# Reading antibody substitutions against a DUF2922 protein

The target is a DUF2922 domain-containing protein from Bacilli: MKEVLQLSFLTSASKAVHLQIQNPKQPVDPVAVNAAMDAIVGSDIFLFPTGRIIKKVAAKVNTSDTSILTLP

The starting antibody Fv, with heavy (H:) and light (L:) chains each numbered sequentially, is: VH: EVQLEESGGGLVTPGGSLRLSCAASGYTISRLIMSWVRQTPEKRLEWVAFILGAIGFISYPDTVKGRFTISRDDAKNTLYLQMSSLQSEDTAMYYCTRLGKHGLLYWGRGTTLTVSS VL: QAVVTQESALTTSPGETVTLTCRSSTGAEAMVNFANWVQEKPDHLFTGLIGARFKRRAGVPVRFSGSLIGGKAALTITGAQTEDEAIYFCALAYEKHMVFGGGTKLTVL

Backbone model:
């Protein structure tokens, strides 16, 4: 099973940008995620072509699973 | 105020491994952006890893990706840098840093890594 | 990868105003109001001075200021002091990392 934590933000040009964490530490704690996103916004260190990250938007956990079928 | 104390530096032969530690006092590192920065003998500064809060967002430059691992022990309030496959170009003074608002850096005193045959 | 360029050395005198500059090899897109300035003094004492958008760290003397001049990030020391003799690094933020300049050795004579 694969999990990706996607953090979404707006830049200063009002464009959406994303940061992704592969296989995030379990369990994914919403309080910790919110605090981490606030730290990213407050640090001003992430520069995209559309400007700095200025606002958090959303956090999502995408889960995928693959099962191999045994064929007769 | 905030103190960062690095340790674990030393002399390693090429291909070797070493773990650096950074003990923090004055606040809890699990909520912060923590990083490692190195200064080469040529006095160049290079960012080598950072970790964001308890969620474990981690980033490395291509020069160390796959060889260096940043981690932390929240119970000990300590940041680590595990280094493997060390080469002579990894020789540097390694600093533990905290990134504050507006990207302001708070620096430790550094620990020296020498990779030499 | 972007290369961040600074003057290798500058000399000034006590009381004079001096400006250090910092630019990116990738042109202007990386320069807008995002430079961080760090001071290194002997024995490996690093102090962050100016953060993004020219924000001065609390406790840093007001004689240090950040600006944008001609598409370059700039650190200006207005009325340099002998204790300002140091190496000054700039760092420019990129999507997922920071890149440091080569550092400017400032001599105050």

Every structure here is predicted, and every outcome is computed from those structures rather than measured.

## H:F57H/L:A30L/L:R53Y/L:Y94N

H:F57 rests on the target's L19, I21 and F46 (target residues carry no prefix), and L:R53 forms a salt bridge with D44. L:A30 grazes L47, and L:Y94 grazes I45 and L47. What happens when all four change?

The mutant ranks lower than the starting design, our baseline, and cannot be placed reliably on the target. Histidine is more polar than phenylalanine and tyrosine lacks arginine's charge, so either could be responsible.

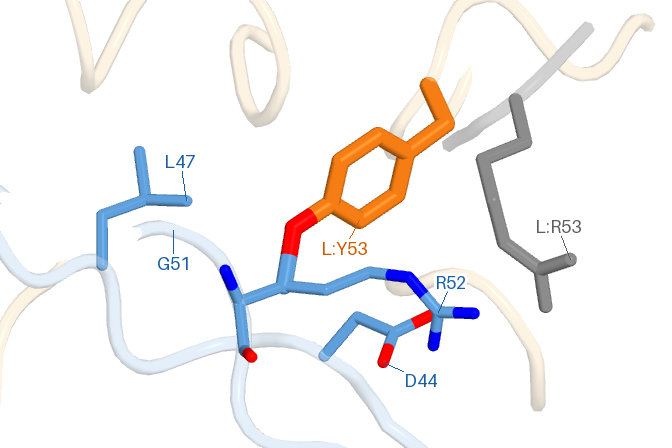
L:R53Y beside D44, L47, G51 and R52, with the old side chain gray, the new one orange and target residues blue. Only one of the repeated predictions is pictured each time, with dashes for its possible hydrogen bonds; the text goes by what most predictions agree on, which may be fewer bonds.

## H:I55L/H:L99R/H:G100S

H:I55 lies against helix residues A32, V33 and A36, H:L99 contacts I45, and H:G100 brushes G42 and S43. How do an isomer, a charge and a hydroxyl fare here?

They come out behind in the prediction, with an uncertain pose. Arginine beside the hydrophobic I45 is one plausible cause.

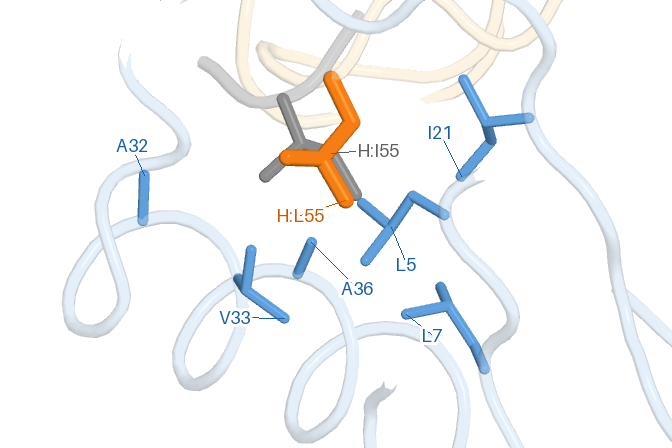
H:I55L with L5, L7, I21, A32, V33 and A36.

## H:L52G/L:A52P

H:L52 sits against A36 and I40, and L:A52 against D44. What do glycine and proline do in their place?

The pair ranks lower, and no dependable complex emerges. Glycine loosens a loop while proline constrains one, so altered backbone shape may be involved.

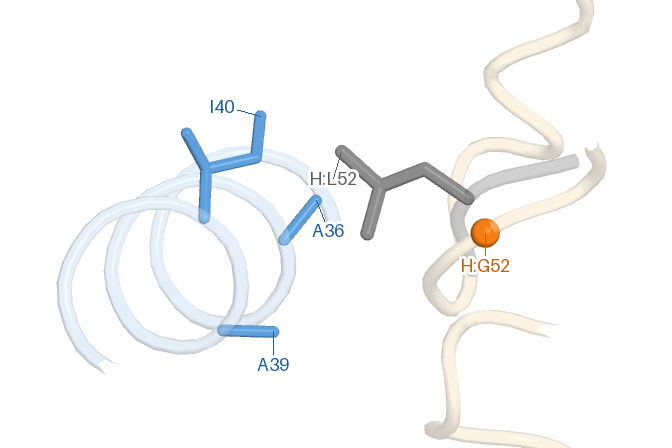
H:L52G near A36, A39 and I40.

## H:L52F/H:I55P/H:F57H/L:Y94I

The three heavy-chain residues cover the target's helix and nearby strand, while L:Y94 is peripheral. How does the interface respond to reshaping them together?

This mutant falls behind the baseline, its placement unresolved. Three simultaneous changes in CDR-H2, the second heavy-chain binding loop, may disturb its hydrophobic fit.

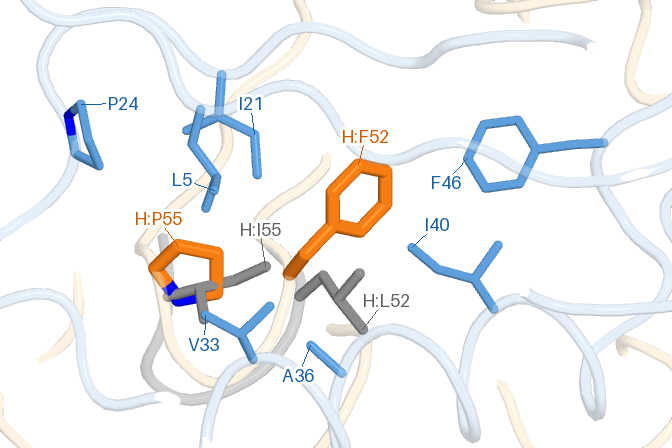
H:I55P and H:L52F amid L5, I21, P24, V33, A36, I40 and F46.

## H:F57L/H:L99F/H:G103P

H:F57 spans L19, I21 and F46, H:L99 meets I45, and H:G103 makes a backbone hydrogen bond with S43. What follows from this nonpolar set?

The ranking is about level, and the baseline stays. H:L57 keeps I21 and F46, H:F99 keeps I45, and H:P103 trades the hydrogen bond for packing on D44. New contacts from H:I33 to I45 and L:K96 to L19 may offset the losses.

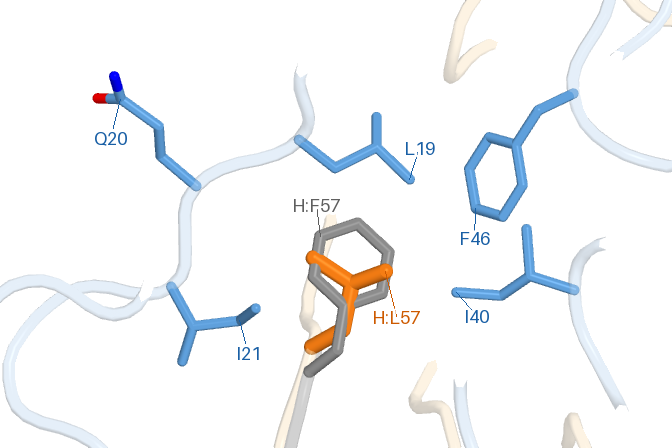
H:F57L with L19, Q20, I21, I40 and F46.

## H:I55N/H:H102Y/L:A93E/L:Y94S

H:I55 leans on the helix, H:H102 hydrogen-bonds to G42 and D44, L:A93 touches I45, and L:Y94 lies at the edge. Where does a mostly polar set land?

It ranks lower, without a trustworthy pose. Asparagine and glutamate may be costly to bury against nonpolar partners.

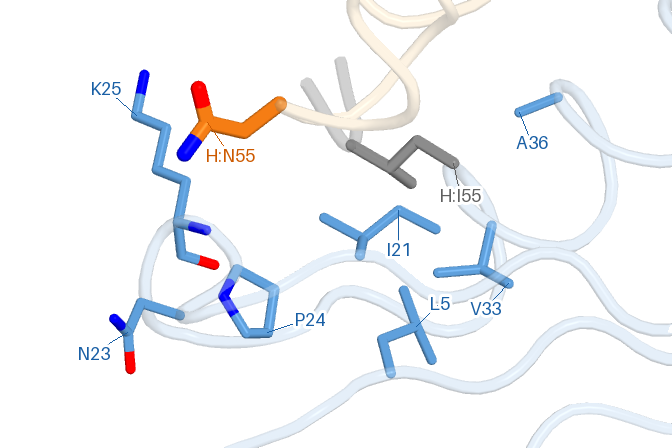
H:I55N with L5, I21, N23, P24, K25, V33 and A36.

## L:V32D/L:F34P

L:V32 has no lasting target contact, while L:F34 lies on L47 and R52. What comes of an acid and a proline in CDR-L1?

The mutant comes out ahead in the prediction and becomes the baseline. L:P34 keeps only L47, and L:D32 has no consistent partner in this model. The contacts do not explain the gain, though negative charge near R52 might help.

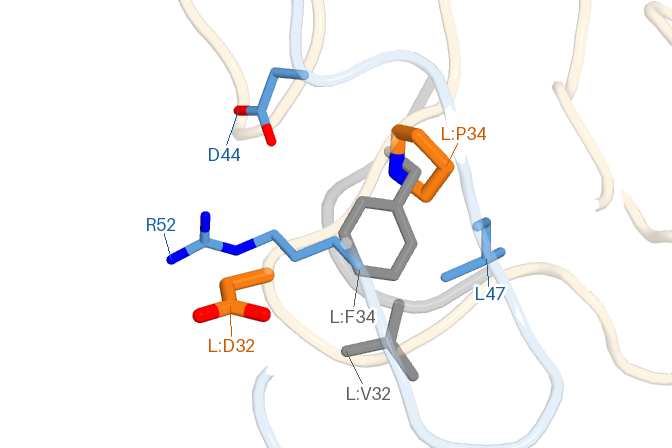
L:F34P and L:V32D near D44, L47 and R52.

## H:F50L/H:I55V/H:G100M/L:Y94F

H:F50 contacts F46, and H:I55 contacts V33 and A36. H:G100 and L:Y94 only skim S43 and L47, respectively. Does resizing them matter?

The mutant ranks about the same and is not kept. H:L50 leaves F46 and just reaches I45, but H:V55 holds the helix and adds L5, and L:P34 picks up D44. Small gains and losses seem to cancel.

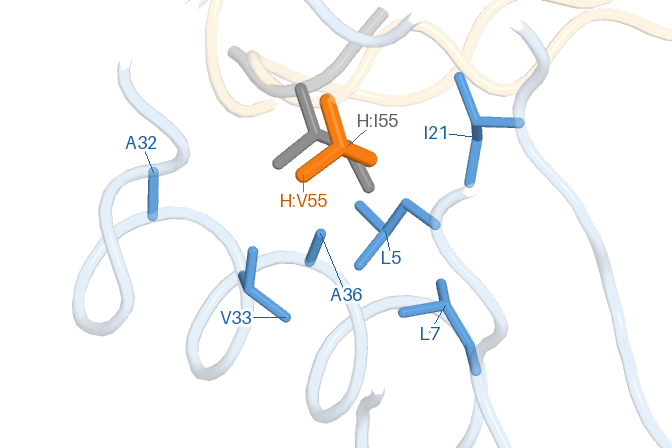
H:I55V with L5, L7, I21, A32, V33 and A36.

## H:G56V/H:F57D

H:G56 grazes I21, beside H:F57 in its hydrophobic patch. How do valine and aspartate suit this turn?

They rank lower, and the docking becomes unreliable. A carboxylate among L19, I21 and F46 is probably unfavorable, and branched valine could also strain the turn.

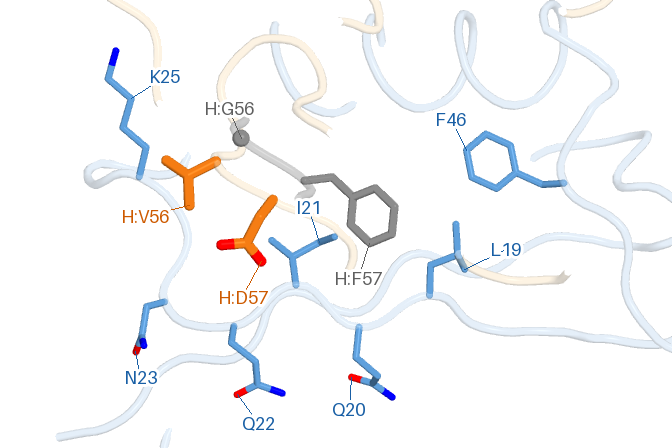
H:F57D and H:G56V with L19, Q20, I21, Q22, N23, K25 and F46.

## H:L52S/H:G100N/L:N33R/L:E95I

H:L52 touches A36 and I40, H:G100 skims S43, and L:N33 meets L47. L:E95 bonds to L47 backbone to backbone and rests on F48. What is the net effect?

The prediction shows little difference, so the baseline stands. H:S52 loses its contacts, and the backbone bonds to G42 and S43 disappear. L:I95 keeps its contacts and adds P49, while H:F50 and L:P34 gain packing, perhaps in compensation. H:L52 thus appears dispensable in this combination.

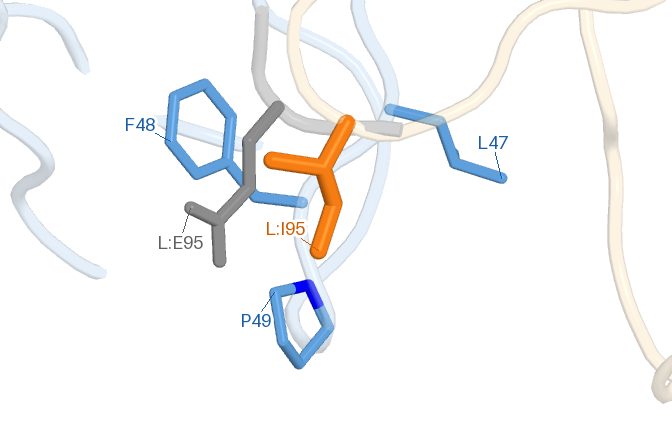
L:E95I beside L47, F48 and P49.

## H:L52F/L:A52L/L:Y94L

H:L52 faces A36 and I40, L:A52 faces D44, and L:Y94 brushes L47. How do two larger side chains and one smaller one fare?

The mutant comes out behind, with no convincing pose. Crowding at the helix or D44 is possible. Both mutants containing H:L52F rank lower, but neither isolates it.

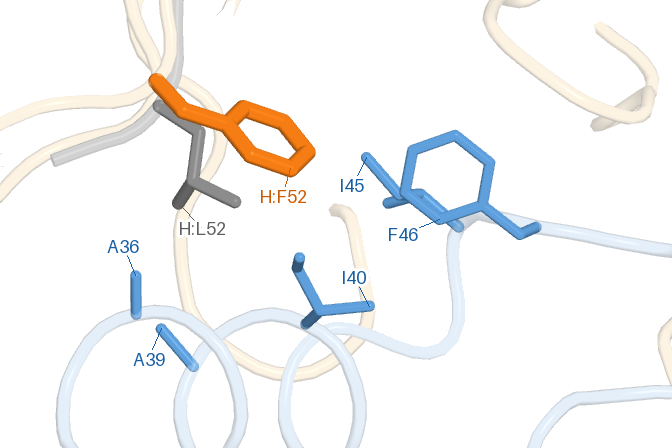
H:L52F with A36, A39, I40, I45 and F46.

## H:G56N/L:A93S/L:E95G

H:G56 hardly reaches I21, L:A93 rests on I45, and L:E95 holds L47 and F48. What do two small polar residues and a glycine bring?

This mutant ranks far higher and becomes the baseline. H:N56 hydrogen-bonds to the backbone of N23 and lies against P24 and K25. H:I55 gains a backbone bond with K25, and H:F57 reaches I40.

L:S93 adds a hydrogen bond to the backbone of I45. L:G95 gives up F48 but keeps the L47 bond, which needs no side chain. Satisfying exposed target backbone at two sites probably drives the gain, though no single substitution can be credited.

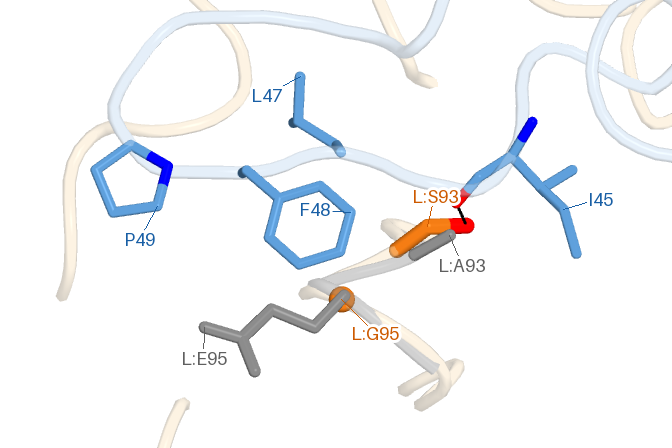
L:E95G and L:A93S with I45, L47, F48 and P49.

## H:R31N/H:A54S/L:F54N/L:M98I

H:R31 and L:F54 have no regular target contacts. H:A54 grazes K25 and A32, and L:M98 grazes I45. Do such peripheral positions count?

The mutant comes out ahead and is carried forward. H:N31 now brushes A39 and H:S54 adds a light touch on A36, while L:D32 loses a bond to the backbone of R52 that it makes in the preceding baseline. These small shifts leave the gain unexplained.

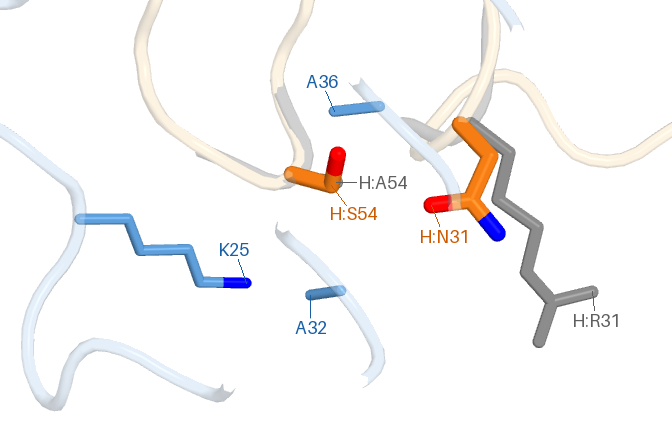
H:A54S and H:R31N with K25, A32 and A36.

## H:S54N/H:I55R/H:F57L/L:P34A

H:I55 now contacts L5, I21, V33 and A36 and bonds to K25, while H:F57 covers L19, I21, I40 and F46. H:S54 skims the helix, and L:P34 meets L47. What happens when they change together?

The mutant ranks far lower, and its position on the target is uncertain. Arginine in a hydrophobic pocket is the leading suspect, since H:F57L appears in an earlier mutant that holds level.

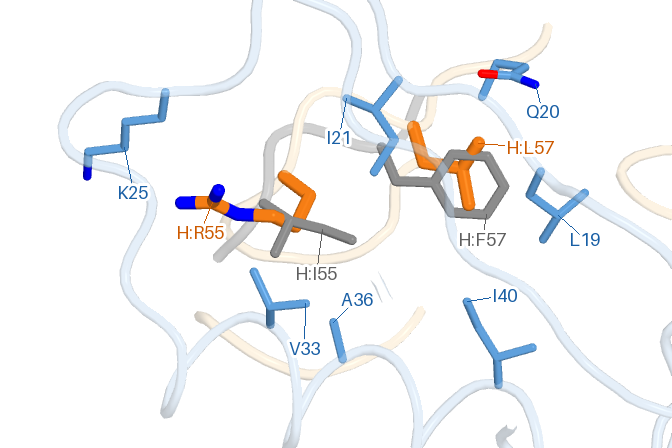
H:I55R and H:F57L with L19, Q20, I21, K25, V33, A36 and I40.

## H:I33P/H:L52V/H:I55V/H:F57Y

H:I33 touches F46, and the other three line the patch between helix and strand. How do a proline and three conservative substitutions perform?

They come out far behind in the prediction. H:P33 shifts to A39, H:V52 keeps its partners, H:V55 loses I21 and the K25 bond, and H:Y57 loses I40. The unchanged H:N56 lets go of N23, P24 and K25. Despite a few gains elsewhere, the loop seems to lose its improved seating, which could explain why H:I55V is tolerated in a mutant that predates H:N56.

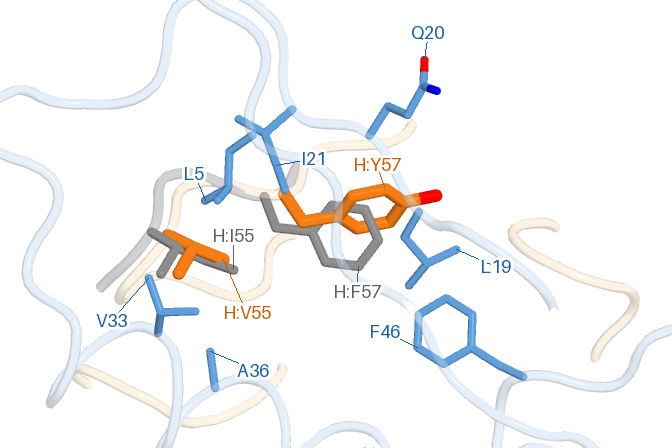
H:I55V and H:F57Y with L5, L19, Q20, I21, V33, A36 and F46.

## H:L32I/H:L104I/L:M31E

Neither leucine consistently touches the target, while L:M31 lies on G51. What do two isomers and an acid change?

The ranking hardly moves, and the baseline remains. L:E31 leaves G51, H:F57 leaves F46, and D44 loses its bonds to H:H102 and L:R53. Extra packing by L:N33 and L:P34 may make up the difference.

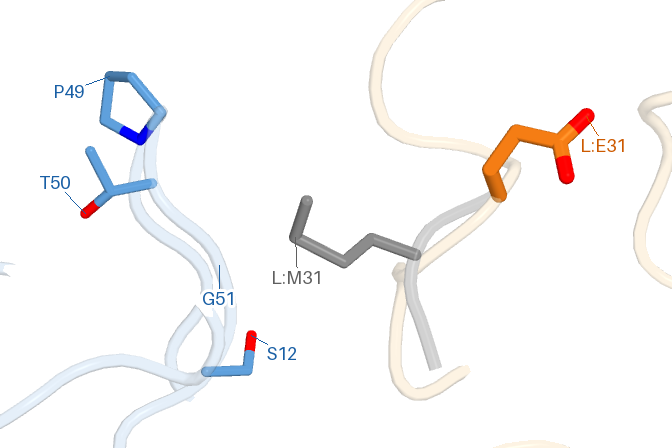
L:M31E near S12, P49, T50 and G51.

## H:K101L/L:D32Q/L:R53N/L:I98L

In this baseline, L:D32 hydrogen-bonds to S12 and pairs with R52, while L:R53 pairs with D44. H:K101 brushes G42 and S43, and L:I98 brushes I45. What is the effect of removing three charges?

The mutant ranks far lower. H:L101 and L:L98 settle against G42 and I45, respectively, but L:Q32 merely grazes L47 and L:N53 disengages. L:M31 and L:K96 also lose their contacts. Losing both salt bridges together probably outweighs the added packing.

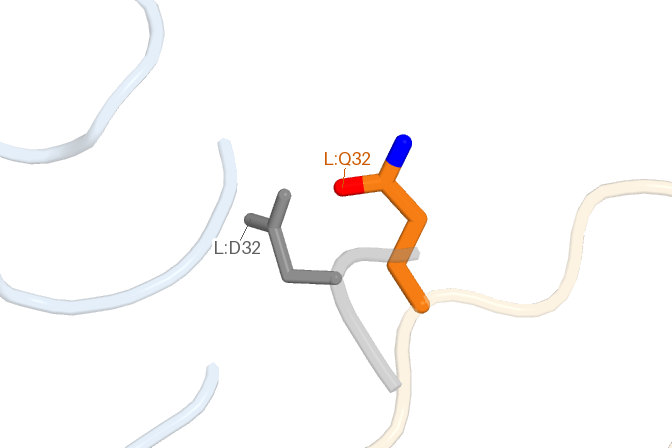
L:D32Q with the old binder laid onto the new pose, where no target residue is close enough to be drawn.

## What the predictions favor

The best design carries H:R31N/H:A54S/H:G56N and L:V32D/L:F34P/L:F54N/L:A93S/L:E95G/L:M98I. It ranks far higher than the start, with a confidently predicted interface.

Its sequence is: VH: EVQLEESGGGLVTPGGSLRLSCAASGYTISNLIMSWVRQTPEKRLEWVAFILGSINFISYPDTVKGRFTISRDDAKNTLYLQMSSLQSEDTAMYYCTRLGKHGLLYWGRGTTLTVSS VL: QAVVTQESALTTSPGETVTLTCRSSTGAEAMDNPANWVQEKPDHLFTGLIGARNKRRAGVPVRFSGSLIGGKAALTITGAQTEDEAIYFCALSYGKHIVFGGGTKLTVL

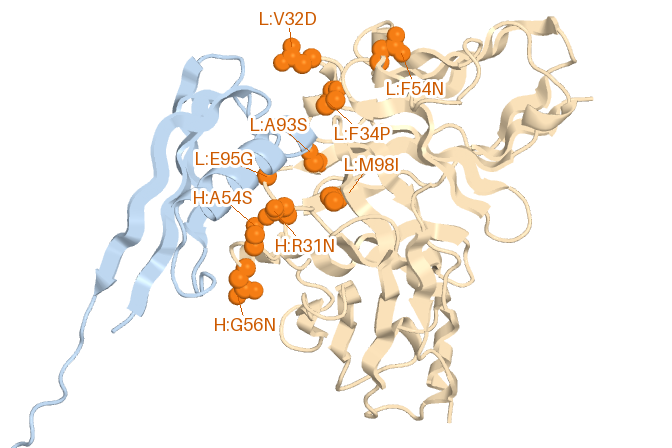
The final complex, with the target pale blue, the binder pale orange and side chains that differ from the start as orange spheres.

The predictions favor a hydrophobic center, with H:I55 and H:F57 covering L5, L19, I21, V33, A36, I40 and F46, supported by H:I33, H:F50 and H:L52. H:L99 on I45 and L:P34 on L47 extend the nonpolar contact.

Around that center, they favor small polar side chains that reach target backbone: asparagine at H:56 for N23 and serine at L:93 for I45. Main-chain bonds from H:I55, H:H102, H:G103 and L:G95 complete the fit. At the rim, they favor complementary charges, with L:D32 facing R52 and L:R53 facing D44.

The models argue against strongly polar or charged residues at H:55 and H:57, added bulk at H:52 and L:52, reshaping that pulls H:N56 off the target, and removing both light-chain salt bridges at once. Because every mutant combines substitutions, these single-position preferences remain inferences.